The surface covered here lies on a helix-turn-helix domain protein from Planctomycetota, a fold best known for binding DNA. The binder, a nanobody, sits across parts of two helices and the loops beside them. How tightly each version binds was calculated, as were the structures; nothing was tested at the bench. Both chains are numbered sequentially from their first residue, so the nanobody numbers follow no antibody scheme.

Target sequence: MPKLSQYLTIKEAAEYLGVSQNTLRNWGRDQKIPMHRNPINGYRLFRKSDLDEILNATGQPVTAKYGTKPR

Starting nanobody: QVQLQESGGGLVQPGGSLRLSCAASGFTSSPAAMGWFRQAPGKEREFVAASNLLLGKTNYADSVKGRFTISTDNAKNTVYLQMNSLNSGDTAVYYCAASERIRPGLYLEGAYTYWGQGTQVTVSS

The target offers a greasy patch on its helices (Trp27, Ile54, Leu55), a charged and polar loop (Gln31, Lys32, then Ile33 and Pro34), and a small-residue loop running from Ala57 through Thr58, Gly59 and Gln60 to Pro61. In the starting model, the nanobody's first loop (CDR1) met Lys32 through Ser30 and Ala32. Its second (CDR2) placed Leu54 and Leu55 on the greasy patch, with Asn52, Lys57 and Asn59 hydrogen-bonding to target backbone. Its third (CDR3) ran from Arg101 near Lys32, through Ile102 and Leu106, which paired backbone to backbone with Lys32 and Ala57, to Tyr107 over Gly59, Gln60 and Pro61. This design was the first baseline.

## Variant 1: Leu54Ile

Replacing CDR2 Leu54 with isoleucine gave a variant predicted to bind more weakly, so the baseline stayed. Leu54 had lain against the target's Trp27 and Lys32; the model could not place Ile54 reliably. The two side chains are equally greasy and equal in size, which suggests that leucine's shape mattered here.

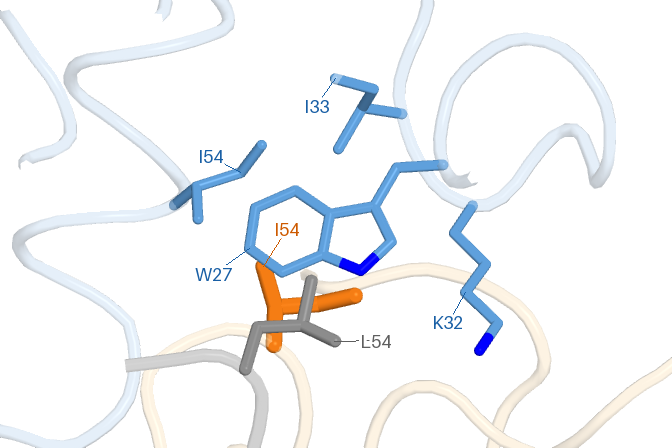
Leu54Ile, with the old side chain in gray, the new one in orange and the target's Trp27, Lys32, Ile33 and Ile54 in blue. Dashes in these pictures mark polar contacts in a single prediction; some don't hold up in repeat predictions, and the text doesn't count them.

## Variant 2: Ala32Leu

This replacement enlarged a small CDR1 side chain, and the variant ranked lower in the predictions. The baseline was kept. Ala32 had rested on the target's Lys32, while the position of Leu32 was uncertain in the model. A likely reason is bulk: leucine may have been too large for the space that alanine filled.

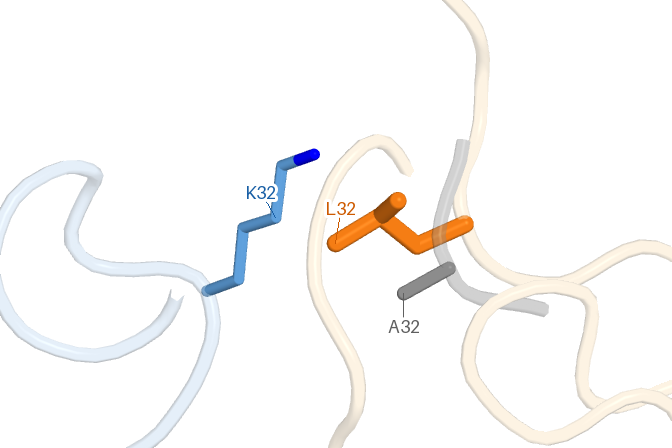
Ala32Leu beside the target's Lys32.

## Variant 3: Arg101Ser

Exchanging the long, positively charged Arg101 of CDR3 for a small serine left the predicted ranking about level, and the baseline did not change. Arg101 had touched the target's Lys32 and Pro34; Ser101 kept only Lys32. Arginine and Lys32 are both positive, so losing that side chain may have cost little.

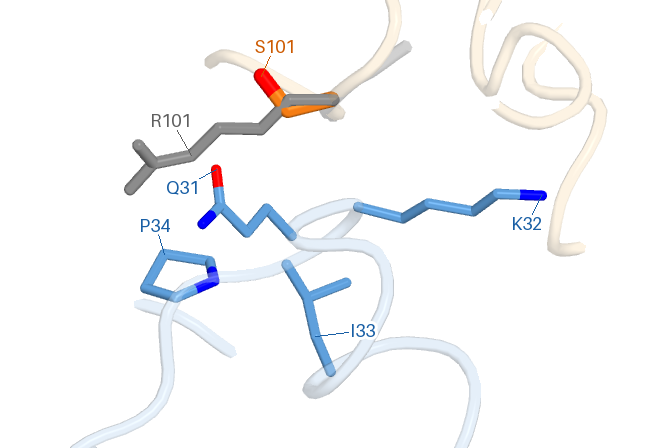
Arg101Ser near the target's Gln31, Lys32, Ile33 and Pro34.

## Variant 4: Ser30Asp and Leu55Asn

With Ser30Asp in CDR1 and Leu55Asn in CDR2, the variant was expected to bind more weakly than the baseline, which stood. Ser30 had hydrogen-bonded to the target's Lys32 through both backbone and side chain, and Leu55 had covered Trp27, Ile54 and Leu55 of the target. Neither new residue could be placed with confidence. Polar asparagine is a poor match for that greasy patch, though the pair does not show which replacement did the harm.

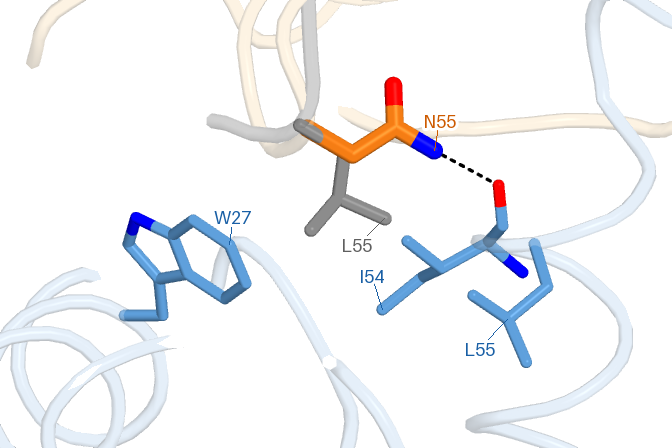
Leu55Asn beside the target's Trp27, Ile54 and Leu55.

## Variant 5: Arg101Gln and Leu106Val

Two CDR3 replacements, Arg101Gln and Leu106Val, were made together, and the result ranked lower by prediction. The baseline remained. Leu106 had paired with the target's Ala57 through its backbone and covered Ala57 and Thr58 with its side chain; Arg101 had touched Lys32 and Pro34. The new contacts were too uncertain to read. Valine is smaller than leucine and may have filled the Ala57 site less well, but the two effects cannot be separated.

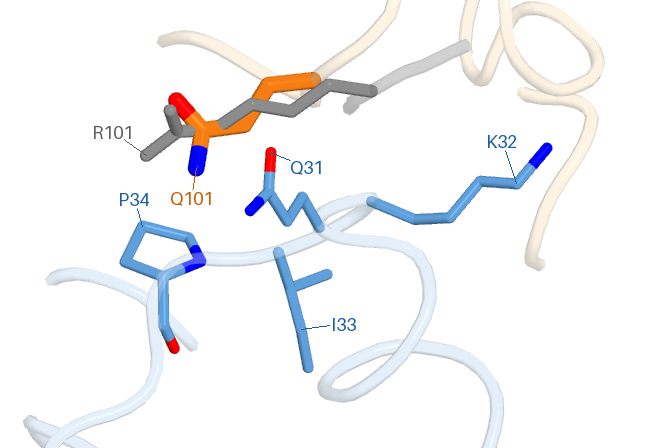
Arg101Gln near the target's Gln31, Lys32, Ile33 and Pro34.

## Variant 6: Lys57Glu

Reversing the charge at CDR2 position 57 produced a variant predicted to bind more tightly, and it became the new baseline. Lys57 had hydrogen-bonded to the backbone of the target's Leu55. Glu57 lost that bond and only grazed Leu55 and Thr58, so the contacts do not account for the gain. The result hints that a negative charge suits this edge better than a positive one.

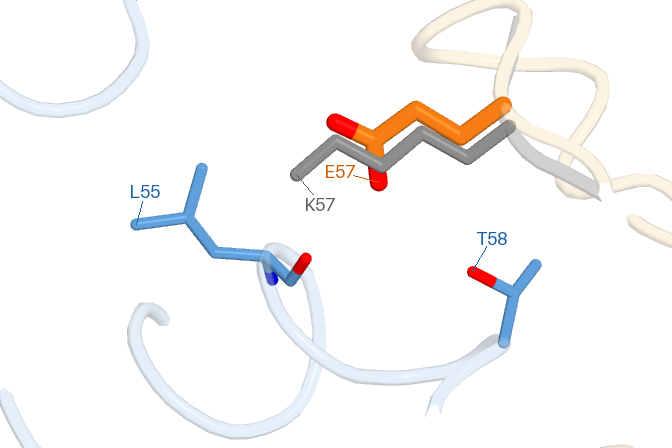
Lys57Glu beside the target's Leu55 and Thr58.

## Variant 7: Leu54Gln and Tyr107Gln

Glutamine replaced both Leu54 in CDR2 and Tyr107 in CDR3, and the variant ranked far lower in the predictions; the baseline held. Leu54 had sat on the target's Trp27 and Lys32, and Tyr107 on Gly59, Gln60 and Pro61. Neither glutamine had a trustworthy position. The pair exchanged a greasy and an aromatic side chain for polar ones, a plausible cause of the large drop, with the shares unknown.

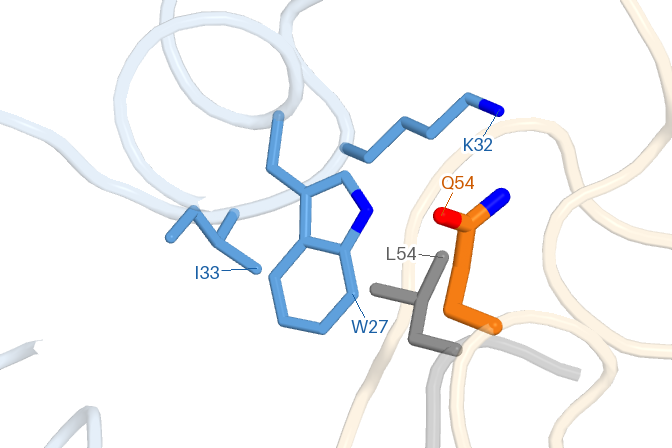
Leu54Gln, laid onto the earlier design's pose, near the target's Trp27, Lys32 and Ile33.

## Variant 8: Glu57Ile

Isoleucine in place of the baseline's Glu57 was predicted to weaken binding, and Glu57 was retained. Both side chains made the same slight contacts with the target's Leu55 and Thr58. With contacts matched, the loss of negative charge is the likelier explanation, in keeping with the Lys57Glu result.

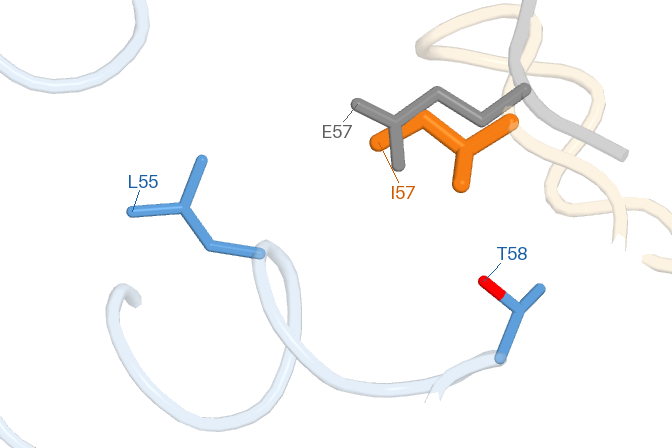
Glu57Ile beside the target's Leu55 and Thr58.

## Variant 9: Gly105Tyr and Leu106Phe

Two neighbors in CDR3 were made aromatic, Gly105Tyr and Leu106Phe, and the predicted ranking fell far below the baseline, which stayed in place. Gly105 had brushed the target's Ala57, while Leu106 had paired with its backbone and covered its side chain. The model gave no dependable placement for either aromatic ring. Added bulk may have crowded this small-residue loop, though either replacement could have been responsible.

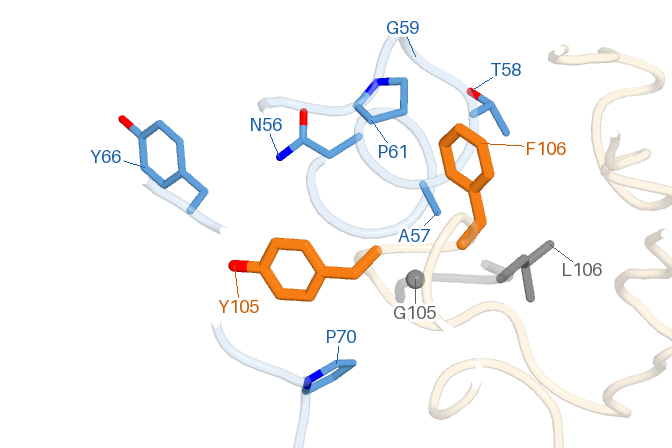
Gly105Tyr and Leu106Phe near the target's Asn56, Ala57, Thr58, Gly59, Pro61, Tyr66 and Pro70.

## Variant 10: Asn59Gly

Removing the side chain at CDR2 position 59 gave a variant that ranked higher by prediction, and it was carried forward as the baseline. Asn59 had hydrogen-bonded to the backbone of the target's Thr58 and lain against that residue; Gly59 merely brushed it. The design thus improved while losing contacts, which the contacts themselves do not explain.

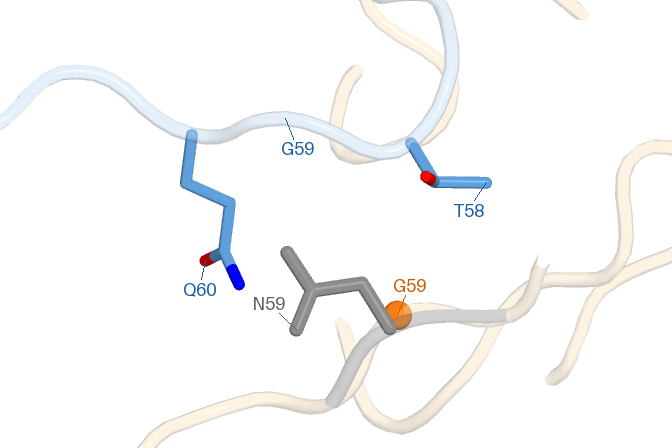
Asn59Gly near the target's Thr58, Gly59 and Gln60.

## Variant 11: Gly59Asn and Tyr107Phe

This variant restored asparagine at position 59 and replaced Tyr107 with phenylalanine. It was predicted to bind far more weakly, leaving the baseline unchanged. Asn59 regained its hydrogen bond and its packing on the target's Thr58, and Phe107 still covered Gly59, Gln60 and Pro61. The contacts therefore do not explain the fall. Phenylalanine lacks tyrosine's hydroxyl, which may have mattered, but the restored Asn59 was also present.

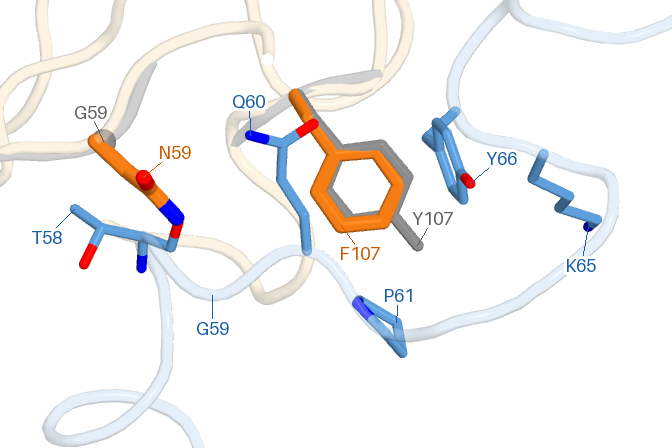
Gly59Asn and Tyr107Phe, with the old binder laid onto the new pose, near the target's Thr58, Gly59, Gln60, Pro61, Lys65 and Tyr66.

## Variant 12: Glu57Asp and Gly59Pro

Glu57Asp and Gly59Pro, both in CDR2, together ranked far lower in the predictions, and the baseline stood. Glu57 and Gly59 had made only light contacts, with the target's Leu55 and Thr58. No reliable arrangement emerged for their replacements. Proline is much more rigid than glycine and may have disturbed the loop, although this pair alone does not clear the aspartate.

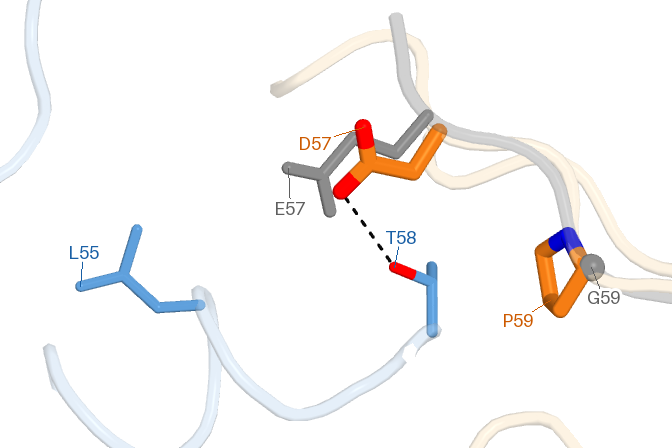
Glu57Asp and Gly59Pro beside the target's Leu55 and Thr58.

## Variant 13: Glu57Asp and Ile102Leu

Here Glu57Asp was paired with Ile102Leu in CDR3. The variant was predicted to bind more tightly and became the baseline. Asp57 kept the faint contacts of Glu57. Leu102 kept the backbone pairing with the target's Lys32 and the packing on Ile54, and added contact with Ala57. That extra greasy contact may have helped, but the aspartate could also have contributed.

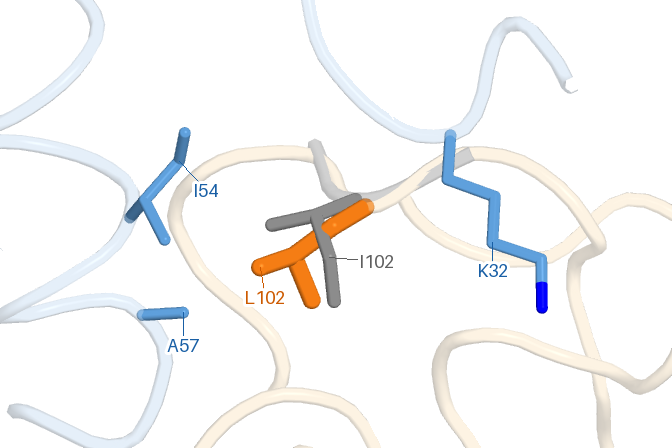
Ile102Leu near the target's Lys32, Ile54 and Ala57.

## Variant 14: Ala32Gly and Thr58Ser

Both replacements, Ala32Gly in CDR1 and the nanobody's own Thr58Ser in CDR2, trimmed small side chains. The variant ranked lower by prediction and the baseline was kept. Gly32 lost the contact that Ala32 had made with the target's Lys32, while Ser58 still only skimmed the target's Thr58. Asp57 gained a hydrogen bond to that same threonine, evidently without rescuing the design. The missing methyl group at position 32 is a plausible cause, not an isolated one.

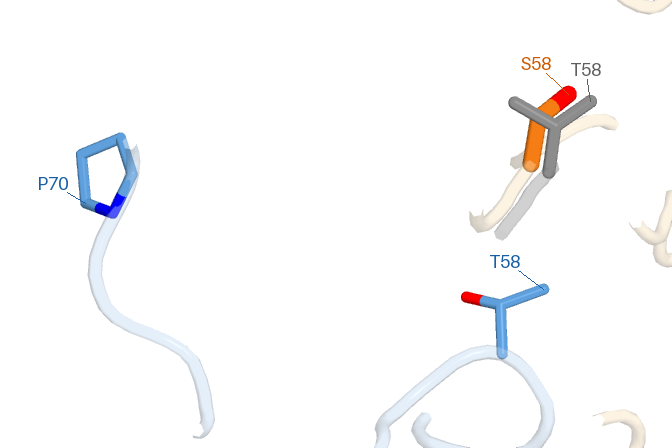
The nanobody's Thr58Ser near the target's Thr58 and Pro70.

## Variant 15: Glu100Gly and Leu108Arg

Glu100Gly and Leu108Arg, both in CDR3, gave a variant with a higher predicted rank, and it became the baseline. Glu100 had lightly touched the target's Lys32; Gly100 touched Gln31 as well. Position 108 had no lasting target contact before or after. Elsewhere, Asp57 now packed on Thr58, while Tyr107 lost Gly59. These small shifts do not clearly explain the gain, and credit cannot be divided.

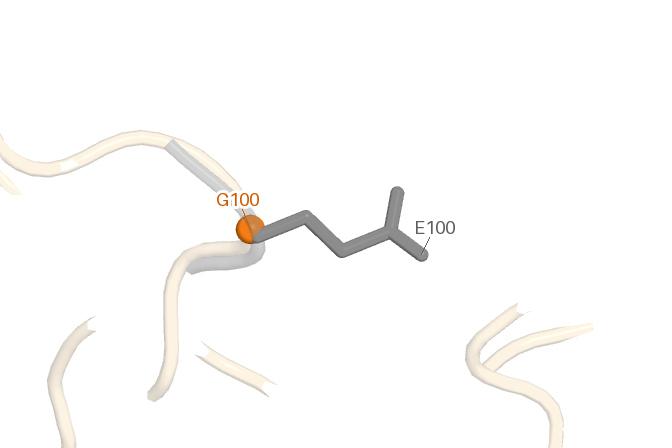
Glu100Gly in CDR3, with no target residue close enough to be drawn.

## Variant 16: Gly59Ser and Arg103Tyr

With Gly59Ser in CDR2 and Arg103Tyr in CDR3, the predicted ranking was about even with the baseline, which was not replaced. Ser59 gained a hydrogen bond to the backbone of the target's Thr58 and packed on it. Tyr103 touched Ala57 as lightly as Arg103 had, and Gly105 gained a backbone pairing with Ala57. More contacts brought no predicted benefit, for reasons the model leaves open.

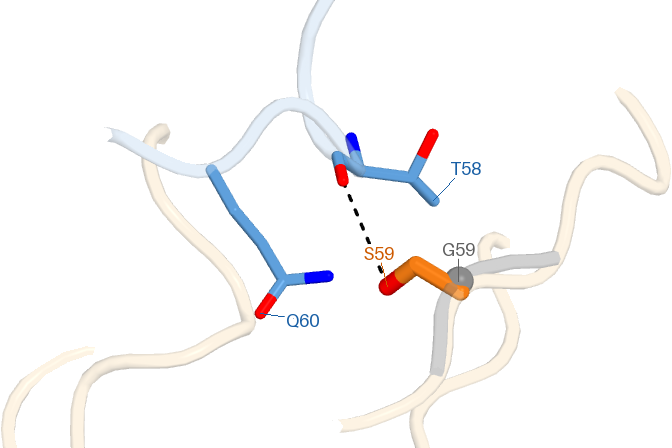
Gly59Ser near the target's Thr58 and Gln60.

## Variant 17: Arg101Gly and Gly105Leu

Arg101Gly and Gly105Leu changed two CDR3 positions at once, and the variant was predicted to bind far more weakly; the baseline stayed. Arg101 had lightly touched the target's Gln31, Lys32, Ile33 and Pro34, and Gly105 had brushed Ala57. Neither replacement could be positioned confidently. Leucine's bulk at 105 may have been unwelcome, but the loss of Arg101 is not excluded.

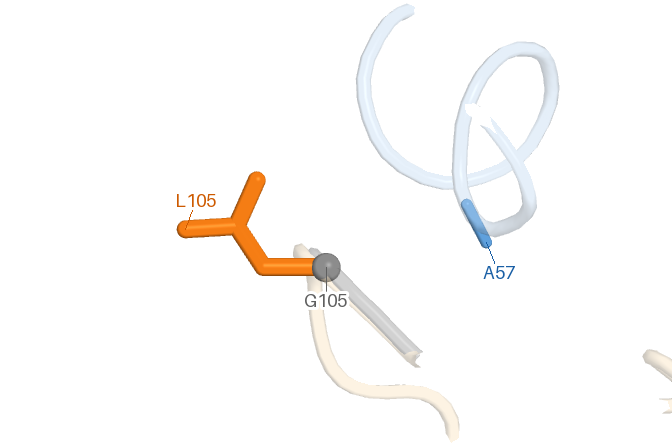
Gly105Leu, laid onto the earlier design's pose, near the target's Ala57.

## The best design

The best design overall was the variant carrying Glu100Gly and Leu108Arg on top of Lys57Asp, Asn59Gly and Ile102Leu. It was predicted to bind far more tightly than the starting nanobody.

Final nanobody: QVQLQESGGGLVQPGGSLRLSCAASGFTSSPAAMGWFRQAPGKEREFVAASNLLLGDTGYADSVKGRFTISTDNAKNTVYLQMNSLNSGDTAVYYCAASGRLRPGLYREGAYTYWGQGTQVTVSS

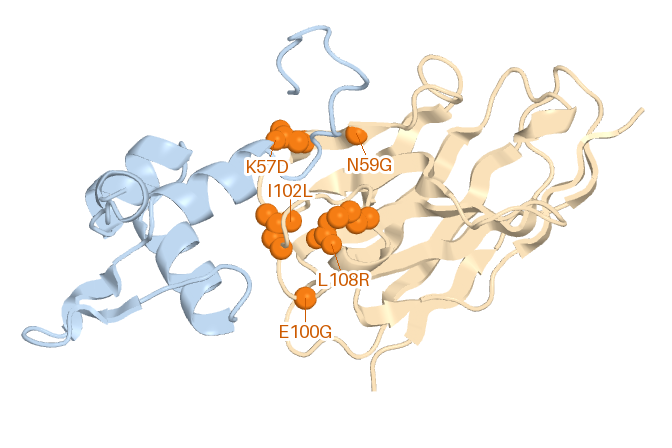
The whole final complex, with the target in pale blue, the binder in pale orange and the side chains that differ from the start as orange spheres.

## What this target wants from a binder

The predictions favored greasy side chains over the target's Trp27, Ile54 and Leu55. Leucine at 54 was the clearest case, since even isoleucine ranked lower; Leu55 fills a similar role, but was tested only alongside Ser30Asp. Near Lys32, alanine at 32 was preferred to leucine, and probably to glycine.

Along the loop from Ala57 to Pro61, the model favored Leu106 and Tyr107 as they were, with glycine at 105. Every replacement there ranked lower, but always as part of a pair. Leucine at 102 belonged to an improving pair and reached both Ile54 and Ala57.

At position 57, an acidic residue is the better choice: glutamate outranked both lysine and isoleucine, and aspartate appears in the best design. At 59, glycine outranked asparagine, serine looked tolerable, and proline is best avoided, though its test was shared. Arg101 could become serine at little predicted cost. The benefit of Gly100 and Arg108 is known only for the two together.

The things to avoid are polar side chains on the greasy patch and added bulk at 32 or, more tentatively, at 105. Counting contacts is a poor guide as well: the replacements at 57 and 59 gained predicted affinity while giving up hydrogen bonds.